Designing a minibinder against a Gilvimarinus DUF488 protein

The target is a DUF488 domain-containing protein from Gilvimarinus.

Target sequence: MKPVVAIKRLYDNASPQDGMRILVDRLWPRERKREDLNIDDWQQHAAPSNGLRQCWLRGELTPEAFSHAYRNELNNNPDNLTLLLRHARNGRLTLLSANRDPNQSPLPILRQYLLDTLAEEDRHCQSEPSSPICYGQAAKTKP

Starting binder sequence: PNLTEKQYREIAAAMEDYLKLALQSQVFKLSLEERHKLSKKINKAFDKLAALMKAAGYSVVEILAIVTEETKEYVEAYRAAHQ

Every structure and every effect on binding described here comes from computation, not from an experiment.

1. After R35N+L64V, the binder is predicted to bind far more loosely than the starting design, which remains the template for further mutations. In the template, R35 on helix 2 rests against target W42 and hydrogen-bonds to target Q44, while L64 on helix 3 nestles among target L52, C55 and L61. The variant cannot be placed reliably on the target, perhaps because both shorter side chains fall short of their partners.

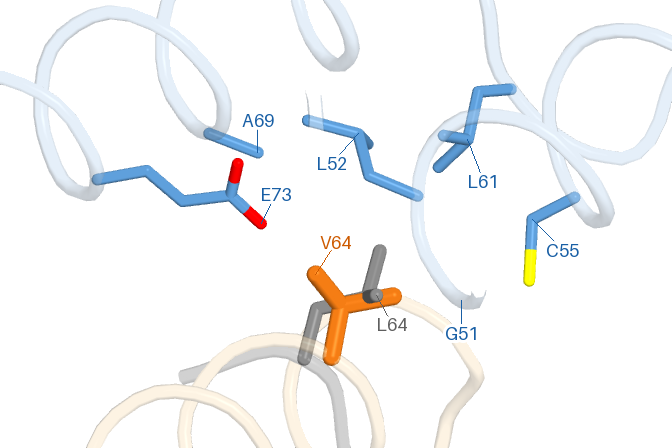
L64V near target L52, C55 and L61, with the old side chain gray, the new one orange and target residues blue. These views use one predicted model apiece and draw its polar contacts as dashes; the text counts only contacts that most of the models share.

2. Assessed with R35V+D47I+K72L, the binder falls far below the template in predicted binding. The mutations remove three charged side chains: R35 beside target W42 and Q44, D47 in a salt bridge with target R58, and K72 against target N76. No dependable binding geometry emerges. Hydrocarbon side chains probably suit these largely polar partners poorly.

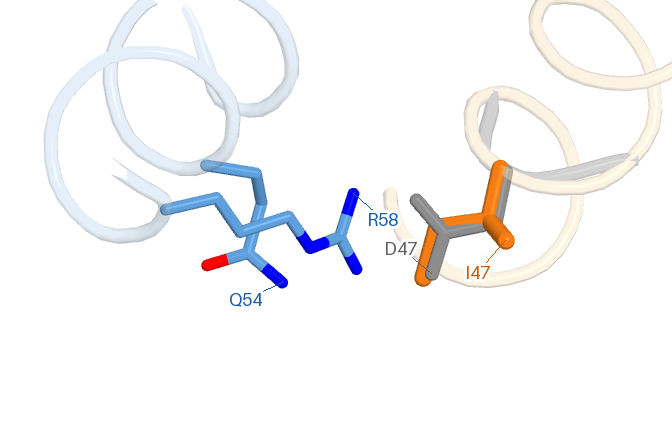
D47I beside target Q54 and R58, with the variant laid onto the template's pose.

3. In the presence of S39Y+D47R, modelled binding appears greatly diminished. The template's small S39 hydrogen-bonds to target N50, where tyrosine may be too bulky, and arginine at 47 would face the like charge of target R58. Both explanations are inferences, since the variant's position is uncertain.

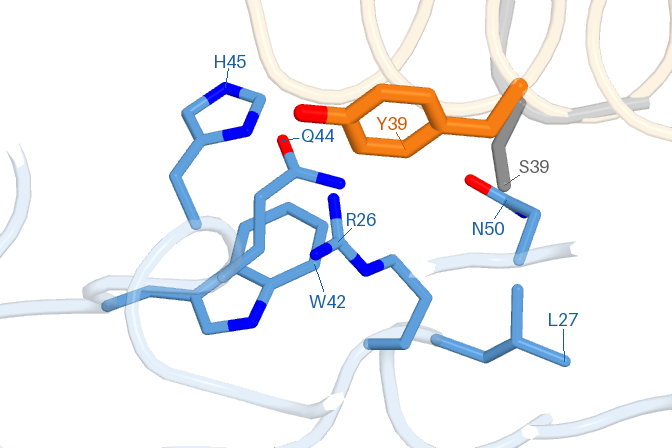
S39Y near target R26, L27 and N50, overlaid on the template's pose.

4. With Q26K+N43D, the computed complex seems more tightly bound, and this variant becomes the template. On binder helix 1, Q26 only grazes the target, whereas the longer K26 hydrogen-bonds to target N80. Binder D43 keeps asparagine's hydrogen bond to target N50 and adds contact with target Q54. Either mutation, or both, could supply the gain.

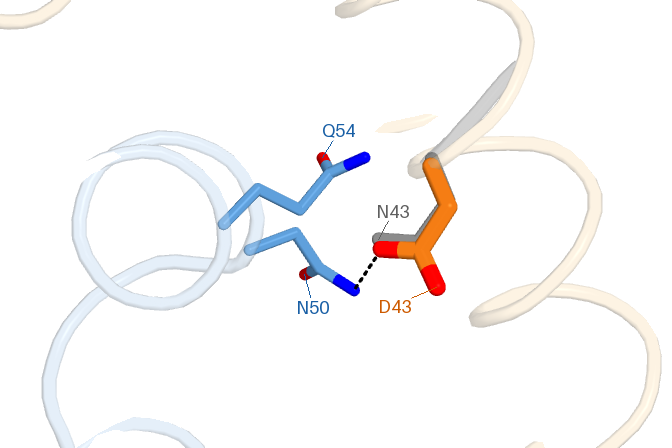
N43D beside target N50 and Q54.

5. After R35V+T68H, the binder is expected to bind much more loosely. Valine cannot reproduce the hydrogen bonds from binder R35 to target Q44 and the backbone of target W42. Histidine may also crowd the spot where binder T68 meets target E73 and N76, though there is no trustworthy structure to check this against.

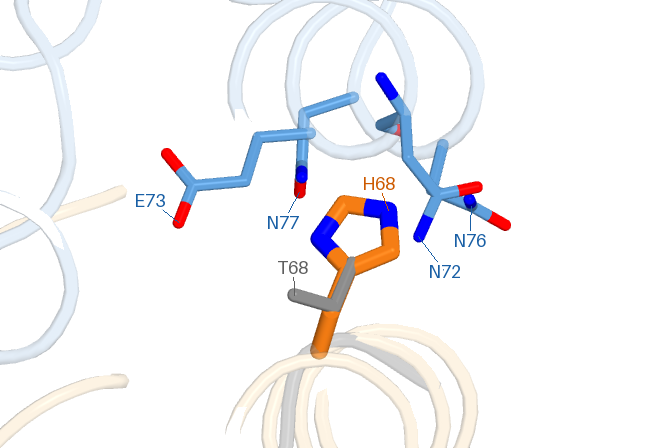
T68H among target N72, E73, N76 and N77, overlaid on the template's pose.

6. The L32F+F46L variant is predicted to underperform the template by a wide margin. Binder L32 lies against target W28 and W42, and binder F46 covers target G51 and C55. The swap keeps both sites hydrophobic yet leaves the binder without a clear placement, so shape probably matters. Glycine exposes a flat patch of helix that a ring may cover better than leucine.

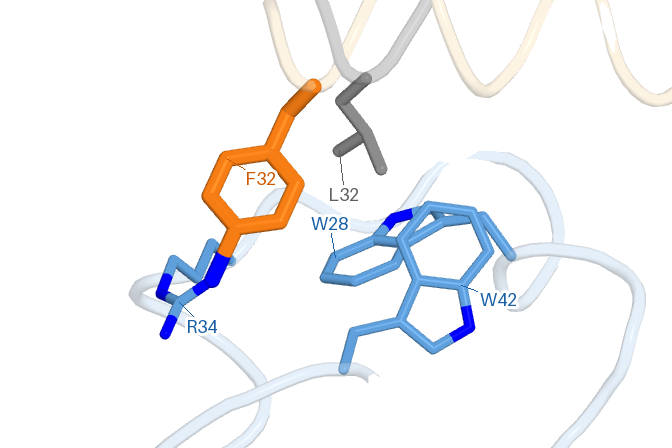
L32F next to target W28, R34 and W42.

7. In the presence of L32N+F46Y+T68Q, predicted binding drops sharply. Binder N32 keeps target W42 but loses W28, and binder Y46 keeps target G51 but loses C55. Binder Q68 hydrogen-bonds to target E73 while leaving target N76, and the salt bridge from binder R79 to target D79 disappears. New contacts, including a salt bridge from binder D43 to target R53, apparently cannot make up for these losses.

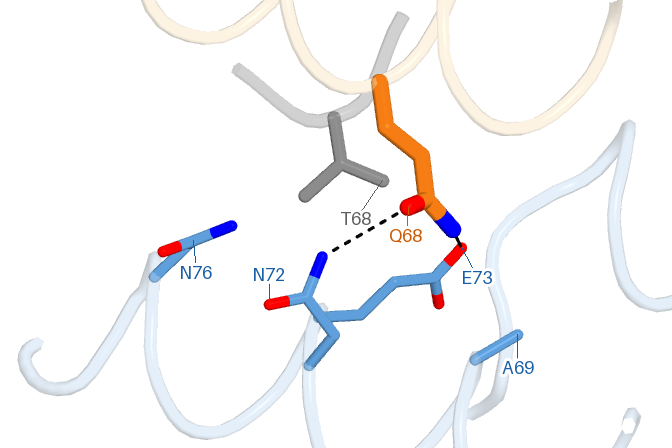
T68Q near target A69, N72, E73 and N76.

8. With L32I+R35V+V60R, the modelled complex seems far more loosely bound. Valine again removes the hydrogen-bonding side chain at binder position 35, while a long, charged arginine replaces the compact V60 that sits against target C55, E60 and L61. Either could be costly, but the variant has no reliable pose, and the three mutations cannot be separated.

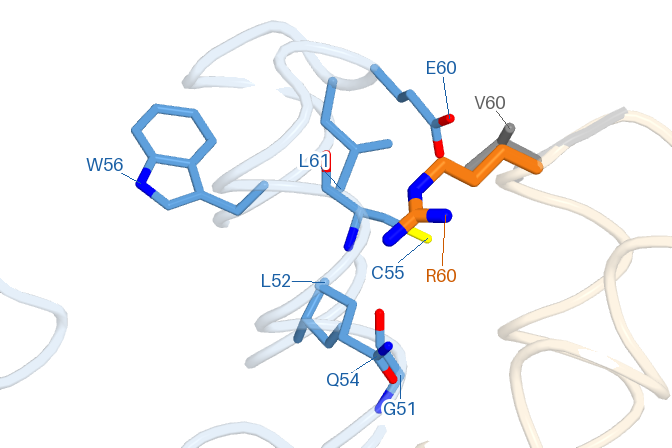
V60R near target C55, E60 and L61, overlaid on the template's pose.

9. After I42Q+D43Y+A65T, the binder is predicted to hold the target much more weakly. Binder I42 leans on target N50, but Q42 hardly reaches it. Binder Y43 still touches target Q54 but lacks aspartate's hydrogen bond to N50. Position 65 only brushes target N72 before and after, so the loosened grip on N50 is the likelier cause.

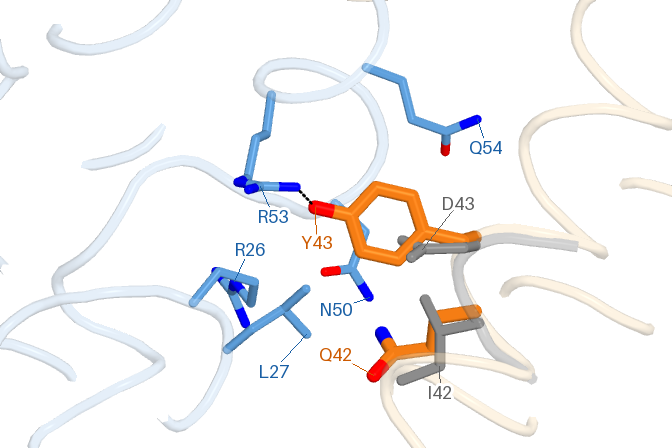
I42Q+D43Y around target N50, R53 and Q54.

10. Assessed with K26Y+F46T, the binder trails the template badly in computed binding. It gives up both the lysine that hydrogen-bonds to target N80 and the ring that covers target G51 and C55. No convincing complex is found. Threonine is probably too small to stand in for that ring, though Y26 may contribute too.

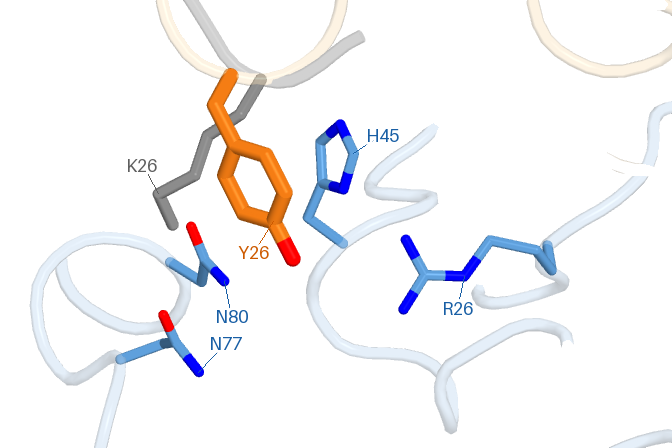
K26Y near target R26, H45, N77 and N80.

11. In the presence of D43A+D47S, binding is predicted to be strongly diminished. The template's two aspartates sit a turn apart on helix 2, with D43 engaging target N50 and Q54, and D47 pairing with target R58. Alanine's side chain cannot hydrogen-bond and serine has no charge, which may explain why the variant finds no well-defined position.

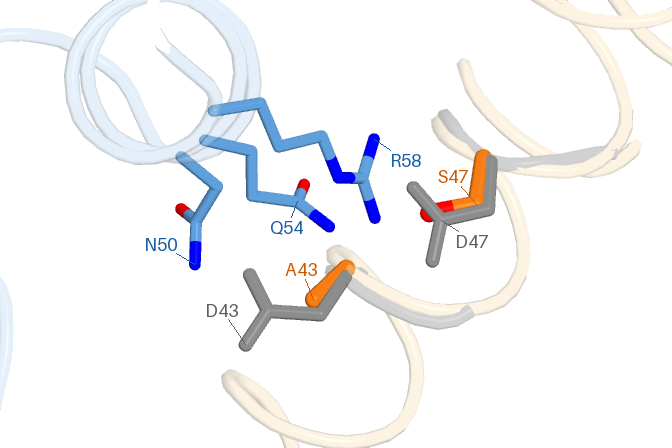
D43A+D47S beside target N50, Q54 and R58, overlaid on the template's pose.

12. With S39K+K72Y, the computed complex seems much less tightly bound. The binder also sits differently: position 39 trades its hydrogen bonds to target N50 for a salt bridge with target E60, and position 72 moves from target N76 to N99. Lysine may not fit where serine does, so the new salt bridge could simply reflect displacement.

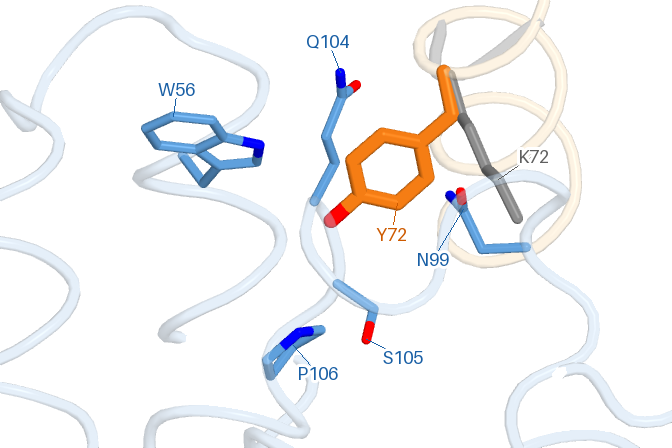
K72Y near target W56, N99 and Q104, with the old binder laid onto the new pose.

13. After K26Q+F46W, the binder is expected to bind about as before, and the template stays. Returning to Q26 loses the hydrogen bond to target N80, while binder W46 covers target G51 and C55 as phenylalanine does. Either that hydrogen bond matters little, or the larger ring offsets its loss.

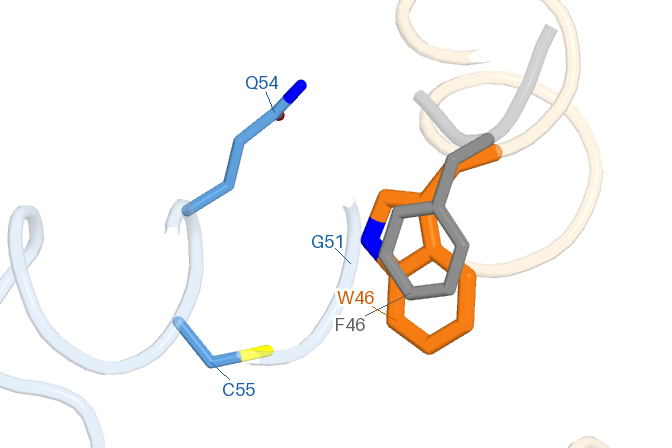
F46W against target G51, Q54 and C55.

14. The L32I+H36Q+V60T variant is predicted to outperform the template, and takes its place. Binder I32 keeps target W28 and W42 and also reaches target R34. Binder Q36 settles against target W28, where the outgoing template's H36 makes no lasting contact. Binder T60, similar in shape to valine, retains target C55, E60 and L61 and adds a hydrogen bond to E60. Any of these additions may help.

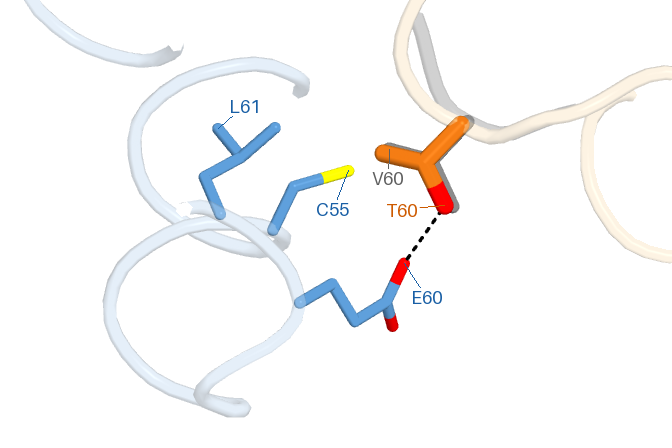
V60T among target C55, E60 and L61.

15. In the presence of R35Y+E69K, modelled binding appears enhanced, so both mutations join the template. Binder Y35 lies against target R26, W42 and Q44, and exchanges arginine's hydrogen bonds for one to the backbone of target R26. Unlike valine or asparagine, tyrosine offers both a broad surface and a far-reaching polar tip. Binder position 69 goes from skimming target N76 to no stable contact, making Y35 the more plausible contributor, although it is never tested alone.

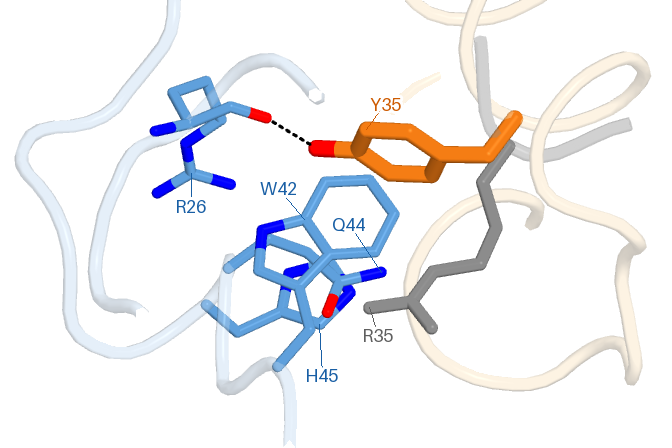
R35Y among target R26, W42, Q44 and H45.

16. With D43H+K54I, the predicted complex seems far looser. Histidine replaces the aspartate beside target N50 and Q54, and isoleucine cannot form the salt bridge that binder K54 makes with target E60. The variant's placement is unresolved, but poor fit of a ring at 43 would be consistent with the earlier tyrosine variant.

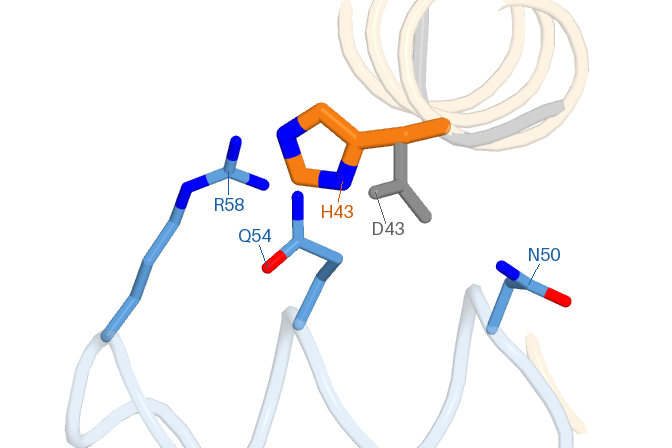
D43H near target N50, Q54 and R58, overlaid on the template's pose.

17. After F28L+T60L, the binder is predicted to bind much as before, leaving the template unchanged. Binder loop position 28 has no persistent target contact either way. L60 keeps threonine's neighbours but loses the hydrogen bond to target E60. Binder K54 also loses its salt bridge, and binder F46 and L64 lose target C55, while binder K26 gains target H45. The contacts do not explain why these losses cost so little.

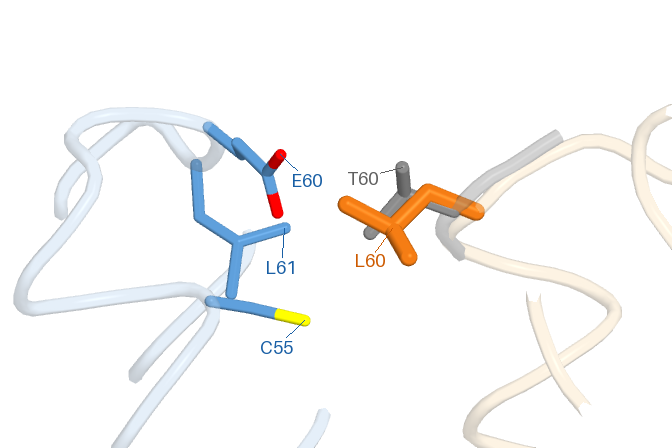
T60L beside target C55, E60 and L61.

18. Assessed with I32E+S39D+T68D, the binder is computed to do far worse than the template. Binder E32 brings a charge against target W28 and W42, while D39 keeps a hydrogen bond to target N50. Binder D68 hydrogen-bonds to target N76 and N77 but sits close to the negative target E73. Binder Y35 loses its hydrogen bond to the target backbone, and binder R79 its salt bridge. Repulsion and the cost of burying charges plausibly outweigh the new contacts.

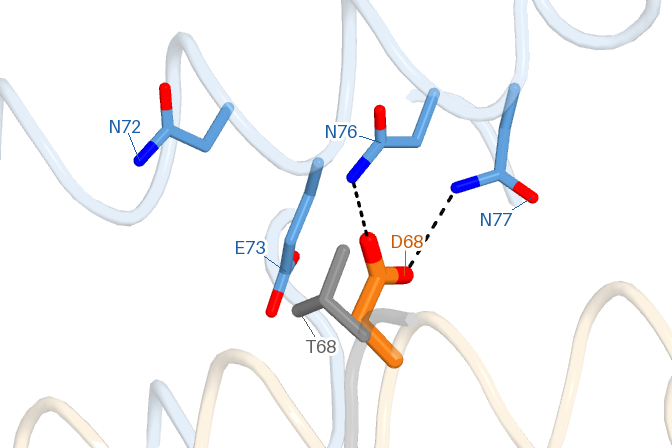
T68D among target N72, E73, N76 and N77.

The best design is variant 15, which carries Q26K+L32I+R35Y+H36Q+N43D+V60T+E69K. It is predicted to bind far better than the starting design, and its interface is modelled with confidence.

Final binder sequence: PNLTEKQYREIAAAMEDYLKLALQSKVFKLSIEEYQKLSKKIDKAFDKLAALMKAAGYSTVEILAIVTKETKEYVEAYRAAHQ

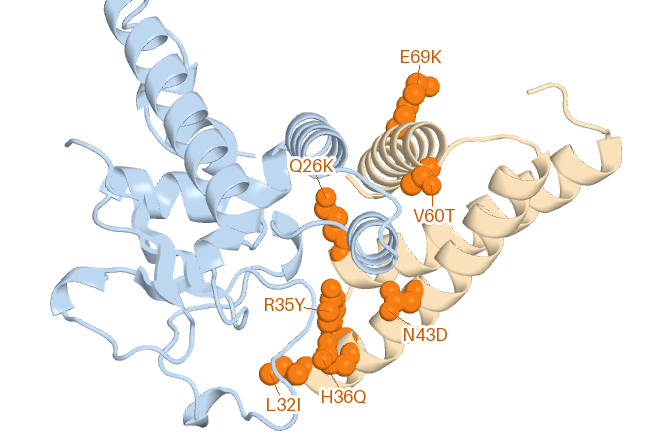
The final complex, with the target pale blue, the binder pale orange and side chains that differ from the start as orange spheres.

The predictions favor an interface carried by binder helices 2 and 3. Around target W28 and W42, they favor a branched hydrophobe at 32, glutamine at 36 and a large, hydrogen-bonding side chain at 35, especially tyrosine. Target N50 is best served by a small serine at 39, isoleucine at 42 and aspartate at 43. The target patch of G51, L52, C55 and L61 suits phenylalanine or tryptophan at 46, leucine at 64 and threonine at 60, where leucine is also tolerated. A small, neutral T68 fits beside target E73, while binder D47, K54 and R79 complement target R58, E60 and D79, respectively.

Because the mutations always come in groups, the warnings are inferences too. The predictions disfavor short side chains at 35, bulk or charge at 39, rings at 43, polar residues at 32, and larger or acidic residues at 68. They also disfavor leucine, threonine or tyrosine at 46, and every variant that gives up the negative charge at 47.